# A nanobody interface on a muconolactone isomerase domain

The binder covers a largely helical, methionine-rich surface of a muconolactone isomerase domain-containing protein from Actinomycetota, together with the neighboring strands and loops. It is a nanobody, and it meets this surface with its three CDR loops and part of its framework.

Target sequence: MKFLVVWKMEISRLSAEMMKTVLRMPDYARPLEESGKVIGRYHIVGYHGGAWIFDVGSNDELEMLLAQAPVYNFSHFDVYPLADMSSLPVMPPPDADAAAEG

Starting nanobody: QVQLQESGGGLVQAGGSLRLSCVASGRSISTLIMVWFRQAPGKERKFVAAIIERETVYAESVKGRFTISRDNAKNTVHLQMNSLKPEDTAVYYCHSLDLRRLLTYWGKGTQVTVSS

Backbone model:
């Protein structure tokens, strides 16, 4: 199951303990990418945050992974479940009789 | 690639002051979380102070004595250390986190020694 997760960190009033947890974000993210639980990561321009694509087995698994994120307690999370889209049809080429020459 | 280079360490008597600098190259520090850590001999690296945009955060042991600041025009972060104590003796490391790419960078460190 795929989810778009948009997360944005609130930086005001960060404590030293909170900052130490933020510094663990690479260690949180690395195994999720390596295991295929996070299949895409994008930075949100203008924010301290990201748009991450999770591929997990259930809503419960996603919630557990987000709750484990170092930034969980000082970020806002928007979650959008995703479904696959159909492939676009290929337009047929122009009829070969249009190339007929005299 | 970001490279970080610390300077300003040295030997100082207790009660004295030092100003550490960390010059970054490779990209602007304005978008990075910039952090000072320190490591006493035989101990783990410990958080000292951090700055993100205009927000600053300090370890309790240095609050009121140390001030972190940044100069974006010079791509430099400073740590002003006042009222130094022998327990502040450590190698001080500049560290950065790029939340955009989840990449971290470390400087090579600068030694601060506070004599009693």
């Amino acid at each position: 199951m795929k989810f778009l997760v948009v997360w944005k960190m609130e930086i005001s009033r960060l404590s030293a303990e909170m900052m130490k947890t933020v510094l663990r974000m690479p260690d949180y993210a690395r195994p999720l990418e390596e295991s295929g639980k996070v299949i895409g990561r994008y930075h949100i321009v203008g924010y301290h945050g990201g748009a991450w694509i999770f591929d997990v087995g259930s809503n419960d698994e996603l919630e557990m992974l987000l709750a484990q994120a170092p930034v969980y307690n000082f970020s806002h999370f928007d979650v959008y479940p995703l479904a696959d889209m159909s492939s676009l049809p290929v337009m047929p080429p122009p009829d070969a009789d249009a190339a007929a020459e005299g | 690639q970001v490279q970080l280079q610390e300077s300003g360490g040295g030997l100082v008597q207790a009660g004295g002051s030092l100003r550490l600098s960390c010059v970054a190259s490779g990209r602007s520090i304005s978008t990075l979380i910039m952090v000072w850590f320190r490591q006493a001999p035989g101990k783990e690296r410990k958080f000292v102070a951090a700055i993100i945009e205009r927000e600053t955060v300090y370890a309790e042991s240095v609050k009121g004595r140390f001030t972190i600041s940044r100069d974006n025009a010079k791509n430099t972060v400073h740590l002003q250390m006042n009222s130094l104590k022998p327990e502040d003796t450590a190698v001080y490391y500049c560290h950065s986190l790029d939340l955009r790419r989840l990449l971290t960078y470390w400087g090579k460190g600068t030694q601060v020694t506070v004599s009693s």

All structures and binding effects are model predictions, and experiments might show otherwise. Numbering is sequential along each chain and follows no antibody scheme. Every mutation is in the binder, and each variant is built on and compared with the baseline, the best design up to that point.

## Around target Met19 and Leu23

Predicted affinity following I33E and A50G turns out much lower. Binder Ile33 (CDR1) and Ala50 (CDR2) both rest on target Met19, and the variant has no reliable bound pose. A charge beside the methionine and the loss of a methyl group could each weaken this nonpolar patch, but their effects cannot be separated.

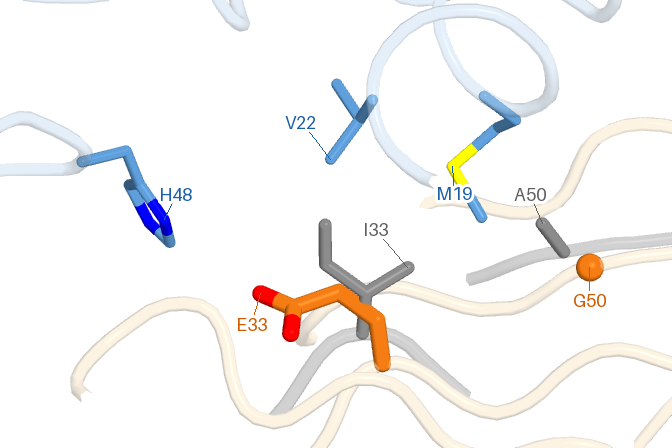
I33E and A50G near target Met19, Val22 and His48, with old side chains in gray, new ones in orange and target residues in blue. Throughout, dashed lines are the polar contacts of just the one model drawn; only those that persist from model to model count as bonds in the text.

Taken on its own, A50R strongly disfavors binding in the model. No dependable pose remains. The small alanine fits against target Met19, and a long, charged arginine probably finds neither room nor a polar partner there.

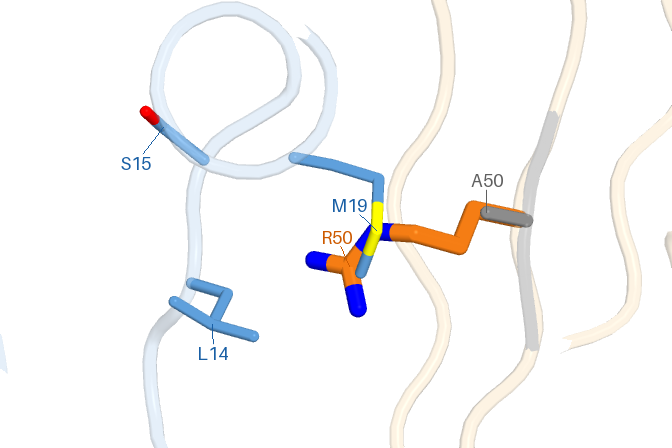
A50R, laid onto the earlier design's pose, near target Leu14, Ser15 and Met19.

Against the baseline, V35T with L97F is predicted to be weaker. In CDR1, binder Val35 touches target Leu23, whereas the more polar threonine keeps no steady contact. In CDR3, Phe97 covers the same target residues as leucine: Val22, Leu23 and Pro26. The lost contact is a plausible cause, though the bulkier ring may also contribute.

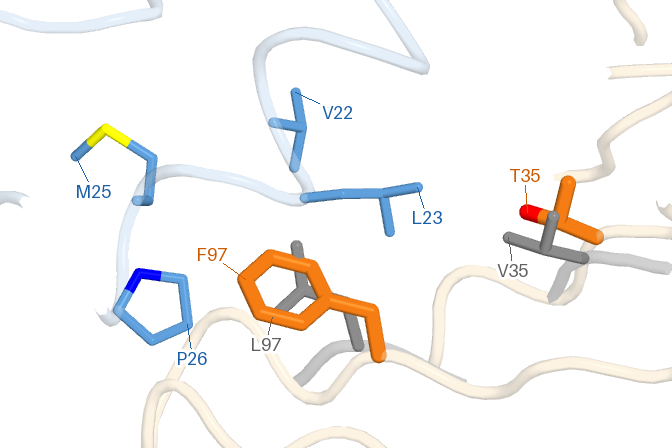
V35T and L97F with target Val22, Leu23, Met25 and Pro26.

The variant carrying V35L and R100S is expected to bind less tightly than the baseline. Binder Leu35 reaches target Met19 as well as Leu23, and Ser100 in CDR3 still touches target His43, as arginine does. However, framework Phe47 loses target Lys20. The added contact does not yield a net gain, and neither mutation can be singled out.

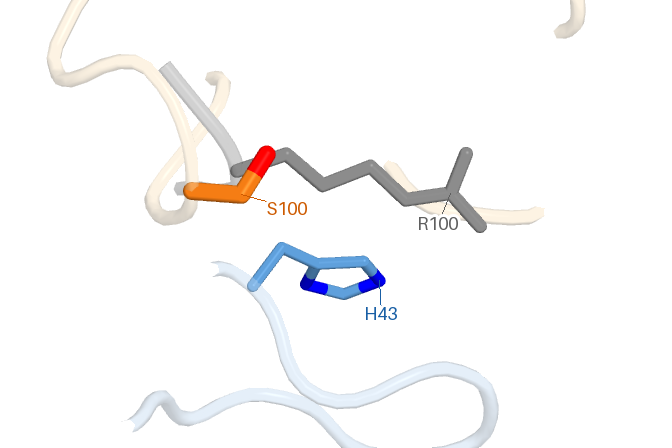
R100S beside target His43.

## CDR3 and the adjoining loops

L102K sharply reduces predicted binding. Binder Leu102 in CDR3 lies against target Met25, Pro26, Arg41 and Trp52, while the lysine variant cannot be placed with confidence. A positive charge is probably ill suited to a mostly nonpolar site bordered by an arginine.

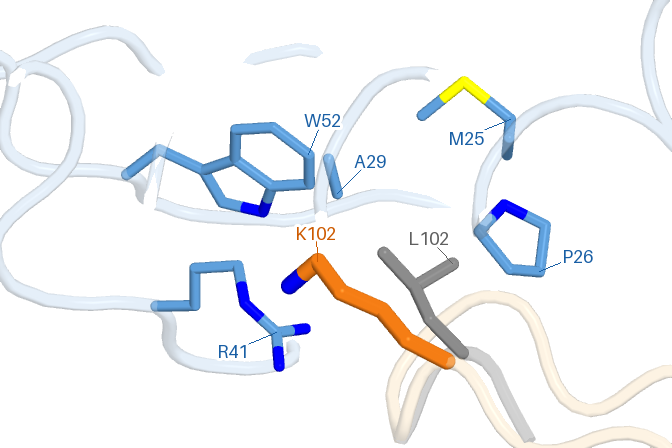
L102K, laid onto the earlier design's pose, among target Met25, Pro26, Ala29, Arg41 and Trp52.

Modelled affinity after I33L and A50L is much lower. Both positions stay hydrophobic, yet their packing on target Met19 gives way to an uncertain pose. Together with A50R, this suggests limited space at binder position 50, although the changed branching at 33 may matter too.

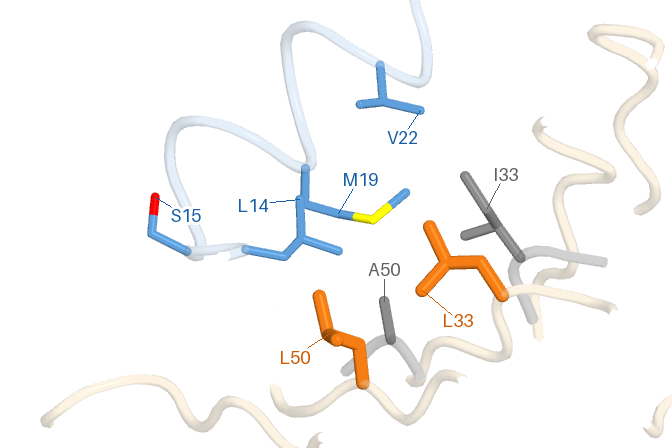
I33L and A50L near target Leu14, Ser15, Met19 and Val22.

By itself, R101Q appears to favor binding in the model, and it enters the baseline. This CDR3 position only grazes target Arg41, whether as arginine or glutamine, so the contacts do not explain the gain. Relief of repulsion between two positive charges is one possibility.

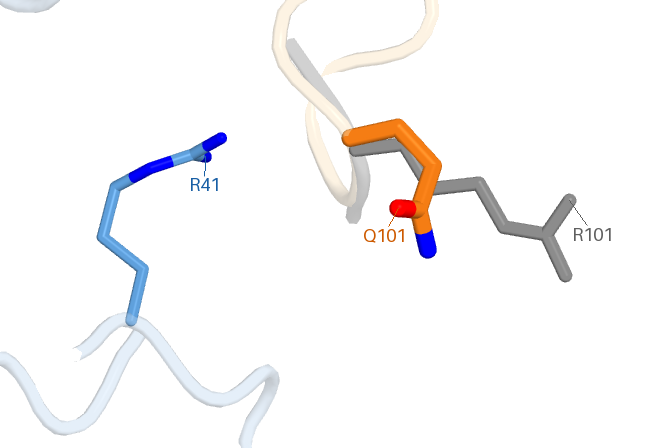
R101Q beside target Arg41.

Relative to the new baseline, L97P with L102I is computed to be far weaker. Binder Pro97 keeps target Val22 and reaches Met9 but gives up Leu23 and Pro26. Ile102 merely brushes Pro26, abandoning the site that leucine fills. The pose shifts: binder Asp98 meets target His43, while Glu53 loses its packing and hydrogen bond with target His48, and Glu55 leaves target Ile11. Changes in CDR3 thus seem able to unseat CDR2.

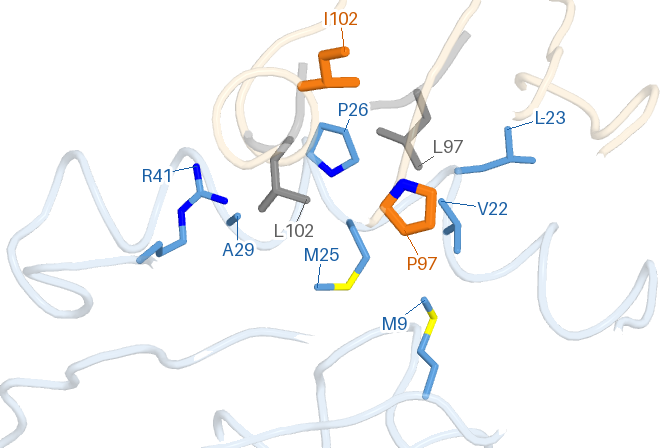
L97P and L102I with target Met9, Val22, Leu23, Met25, Pro26, Ala29 and Arg41.

The variant with I52V and R100L is predicted to bind far less tightly. In the baseline, binder Ile52 in CDR2 lies on target Ile11 and His48, and Arg100 lies on target His43. The variant has no convincing pose. Either the shorter side chain at 52 or the loss of arginine's polar tip could be responsible.

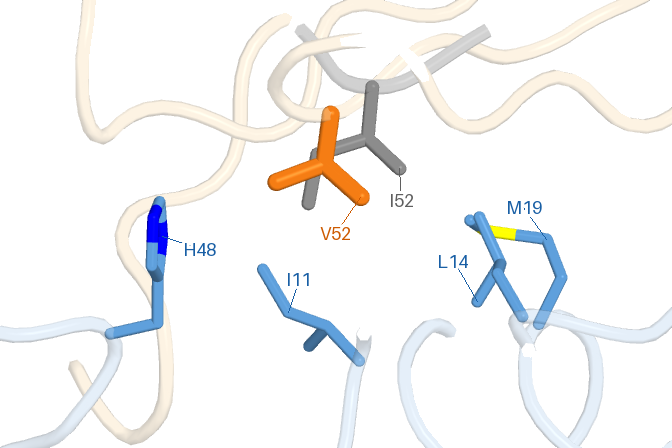
I52V near target Ile11, Leu14, Met19 and His48.

L99G cuts predicted binding severely. Binder Leu99 in CDR3 nestles against target Met9 and Met25, and with glycine the pose becomes unreliable. Removing the side chain probably leaves these methionines uncovered and may also loosen the loop.

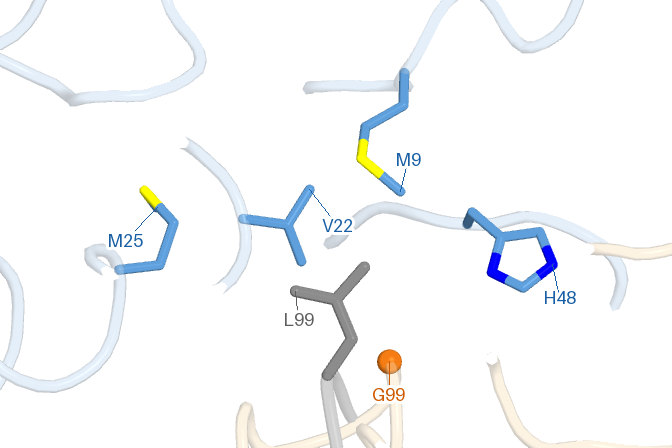
L99G near target Met9, Val22, Met25 and His48.

Computed affinity following L102V is much lower, with no well-defined complex. Valine is nonpolar but shorter than leucine, and it may be unable to span target Met25, Pro26, Arg41 and Trp52. Hydrophobicity alone appears insufficient here.

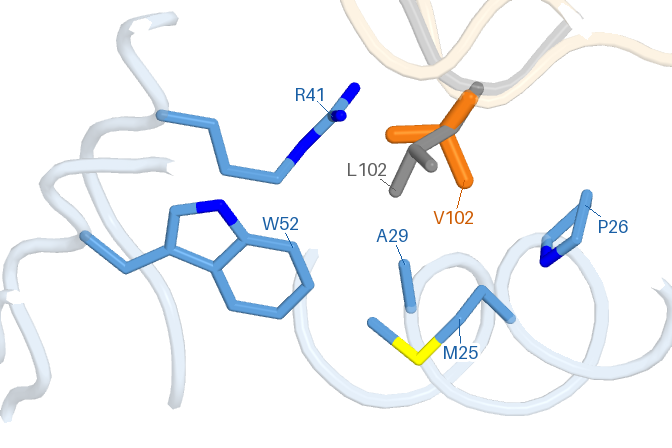
L102V among target Met25, Pro26, Ala29, Arg41 and Trp52.

In isolation, L97I strongly disfavors modelled binding. Binder Leu97 covers target Val22, Leu23 and Pro26, but its isomer yields no trustworthy pose. The contacts do not explain so large an effect from so small a change.

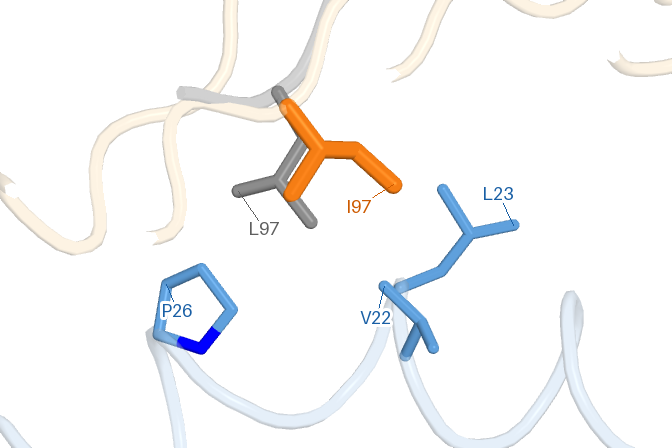
L97I with target Val22, Leu23 and Pro26.

## The His48 loop and the CDR3 face

Compared with the baseline, E53D is predicted to be stronger, and it is carried forward alongside R101Q. In CDR2, binder Glu53 both touches and hydrogen-bonds to target His48. Aspartate keeps the hydrogen bond and packs against target Ile11 instead. The shorter acid may make the same polar link with less flexibility to lose.

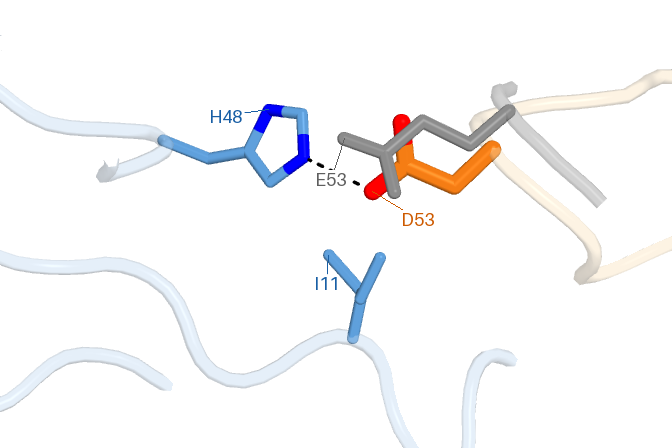
E53D with target Ile11 and His48.

The T104N variant is expected to bind less tightly than this baseline. Binder Thr104 in CDR3 just brushes target Pro26, and asparagine only skims Leu23 and Pro26. Meanwhile, binder Leu99 loses a contact it now makes with target Trp7. The cost may therefore arise indirectly, through the placement of the loop.

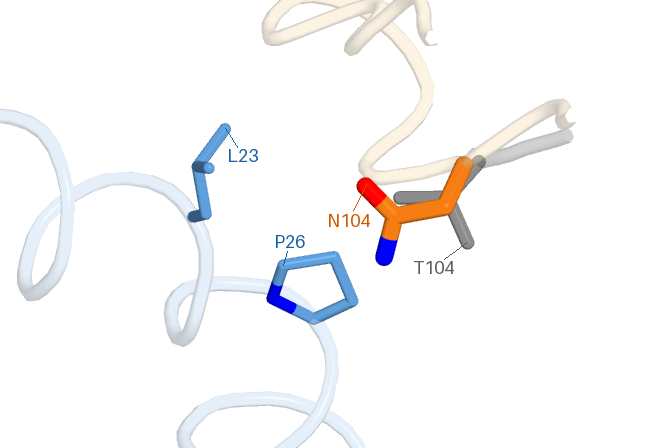
T104N beside target Leu23 and Pro26.

L99P greatly reduces predicted binding. Leucine's contacts with target Trp7, Met9 and Met25 give way to an unresolved pose. Proline stiffens the backbone where glycine loosens it, so their shared outcome points to the missing leucine side chain, though both could distort CDR3.

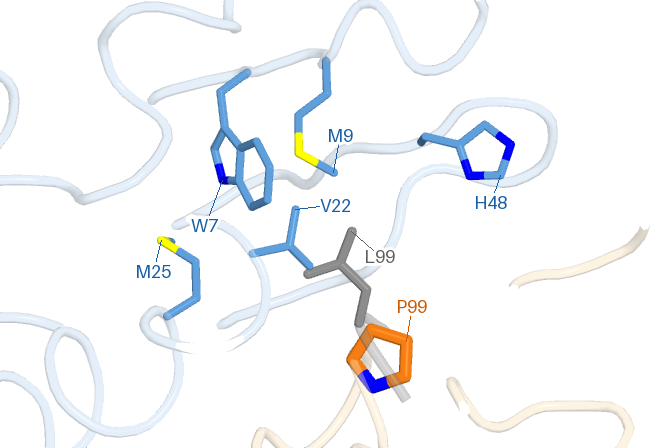
L99P near target Trp7, Met9, Val22, Met25 and His48.

Predicted affinity after T104I turns out much lower. Isoleucine makes fuller contact than threonine, lying on target Leu23 and Pro26, and binder Leu99 gains target His48. Elsewhere, binder Val35 loses Leu23, Asp53 loses Ile11 and Leu97 loses Pro26. As with asparagine, a larger side chain here seems to disturb other contacts.

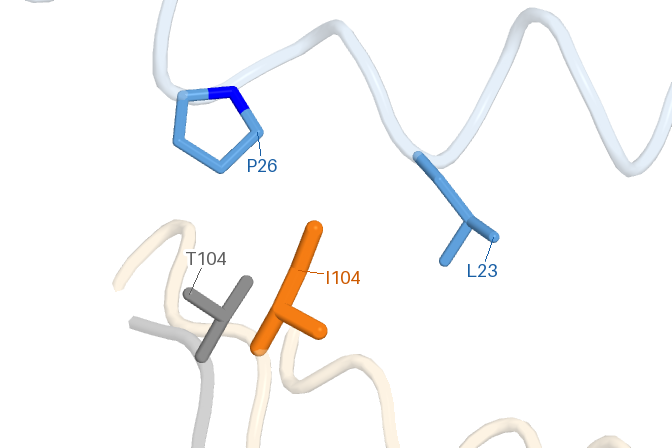
T104I beside target Leu23 and Pro26.

On its own, R100K appears highly unfavorable to modelled binding. Lysine keeps both the charge and the contact with target His43, but binder Asp53 and Glu55 part from target Ile11, and Leu99 from target Trp7. Arginine's flat guanidinium group may help position the binder in a way that charge alone cannot.

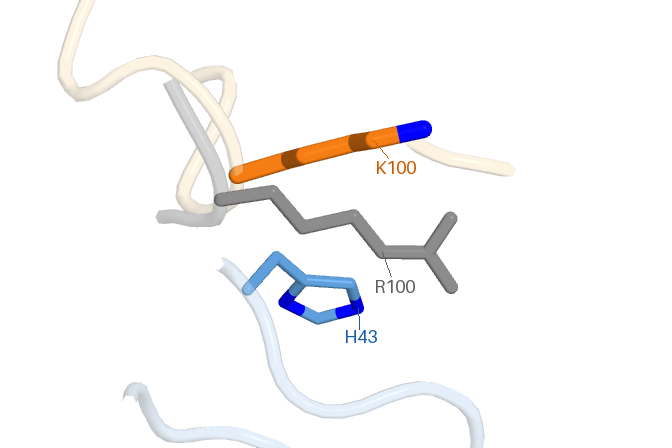
R100K beside target His43.

## Target Ile11 and the Pro26 region

Against the baseline, E55V with L97V is computed to be stronger, and both mutations are kept. In CDR2, binder Val55 retains target Ile11, a suitable nonpolar partner, and drops Ser12. Val97 retains target Leu23 and Pro26 and releases Val22. Binder Ile33 gains target Leu23, Leu102 gains target Ala29, and the Arg100 backbone forms a hydrogen bond to target Arg41. In exchange, binder Asp53 leaves Ile11, and Leu99 leaves Trp7 and Met9. CDR3 may settle more favorably, but neither mutation can be credited alone.

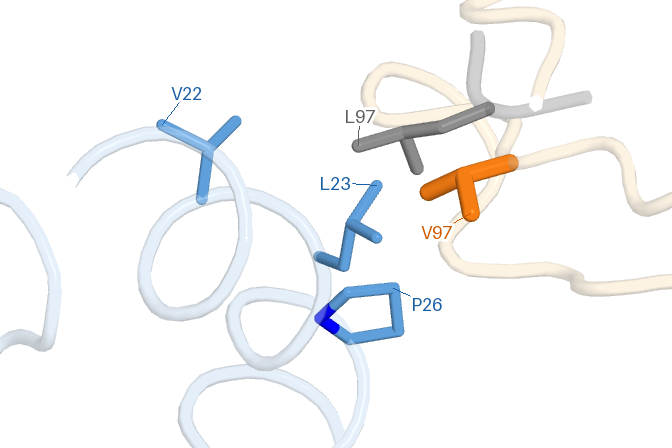
L97V with target Val22, Leu23 and Pro26.

The L102F variant is predicted to bind far less tightly. Binder Leu102 now touches target Pro26, Ala29 and Arg41, and its backbone hydrogen-bonds to target Arg30. Phenylalanine preserves all of this and adds target Met25 and Trp52, so the contacts do not account for the drop. The ring may fit the site only with strain.

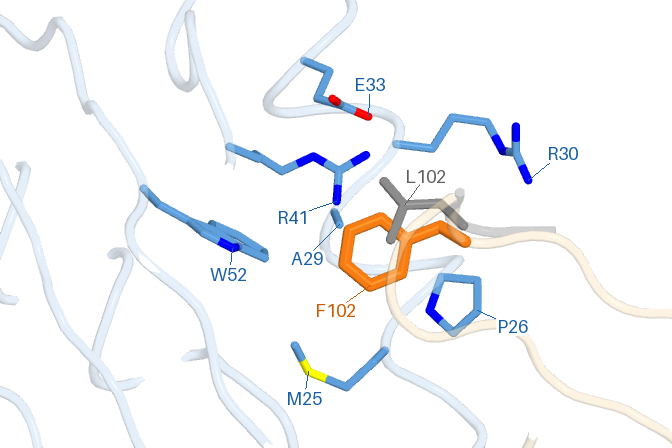
L102F among target Met25, Pro26, Ala29, Arg30, Glu33, Arg41 and Trp52.

## The resulting interface

The best design carries E53D, E55V, L97V and R101Q. It is predicted to bind far better than the starting nanobody, and its modelled interface is confident.

Final nanobody: QVQLQESGGGLVQAGGSLRLSCVASGRSISTLIMVWFRQAPGKERKFVAAIIDRVTVYAESVKGRFTISRDNAKNTVHLQMNSLKPEDTAVYYCHSVDLRQLLTYWGKGTQVTVSS

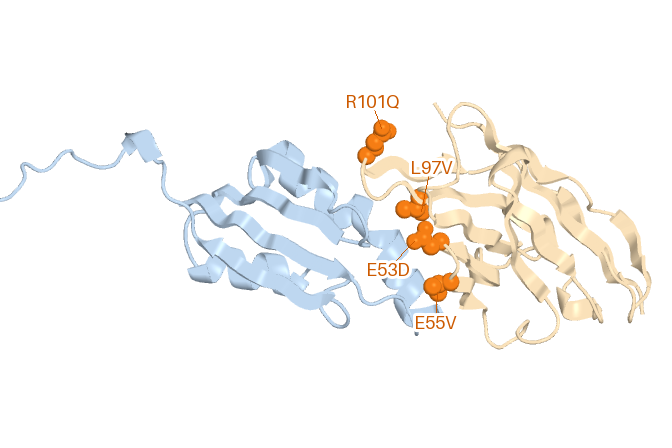
The final complex, with the target in pale blue, the binder in pale orange and side chains that differ from the start as orange spheres.

The predictions favor closely fitted nonpolar cover for the target's helical face. Binder Ile33, Val35, Ala50 and framework Phe37 and Phe47 surround target Met19 and Leu23, with Val57 extending over Leu14 to Ala16. Binder Ile52 and Val55 cover target Ile11. Beside them, the short acid Asp53 is preferred at target His48, although the final model shows packing there without the earlier hydrogen bond.

In CDR3, the predictions favor leucine at 99, over target Met25 and Pro26, and at 102, among target Pro26, Ala29 and Arg41. Arginine suits position 100, hydrogen-bonding to target His43 and, through its backbone, to Arg41. Neutral glutamine is preferred at 101 and compact threonine at 104. Valine at 97 is supported only in combination with Val55.

The models disfavor charge in the nonpolar sites, bulk at binder positions 50 and 104, and glycine or proline at 99. Even conservative swaps such as L97I, R100K and L102V carry large predicted costs, and an added contact is no sign of improvement unless the rest of the interface still fits.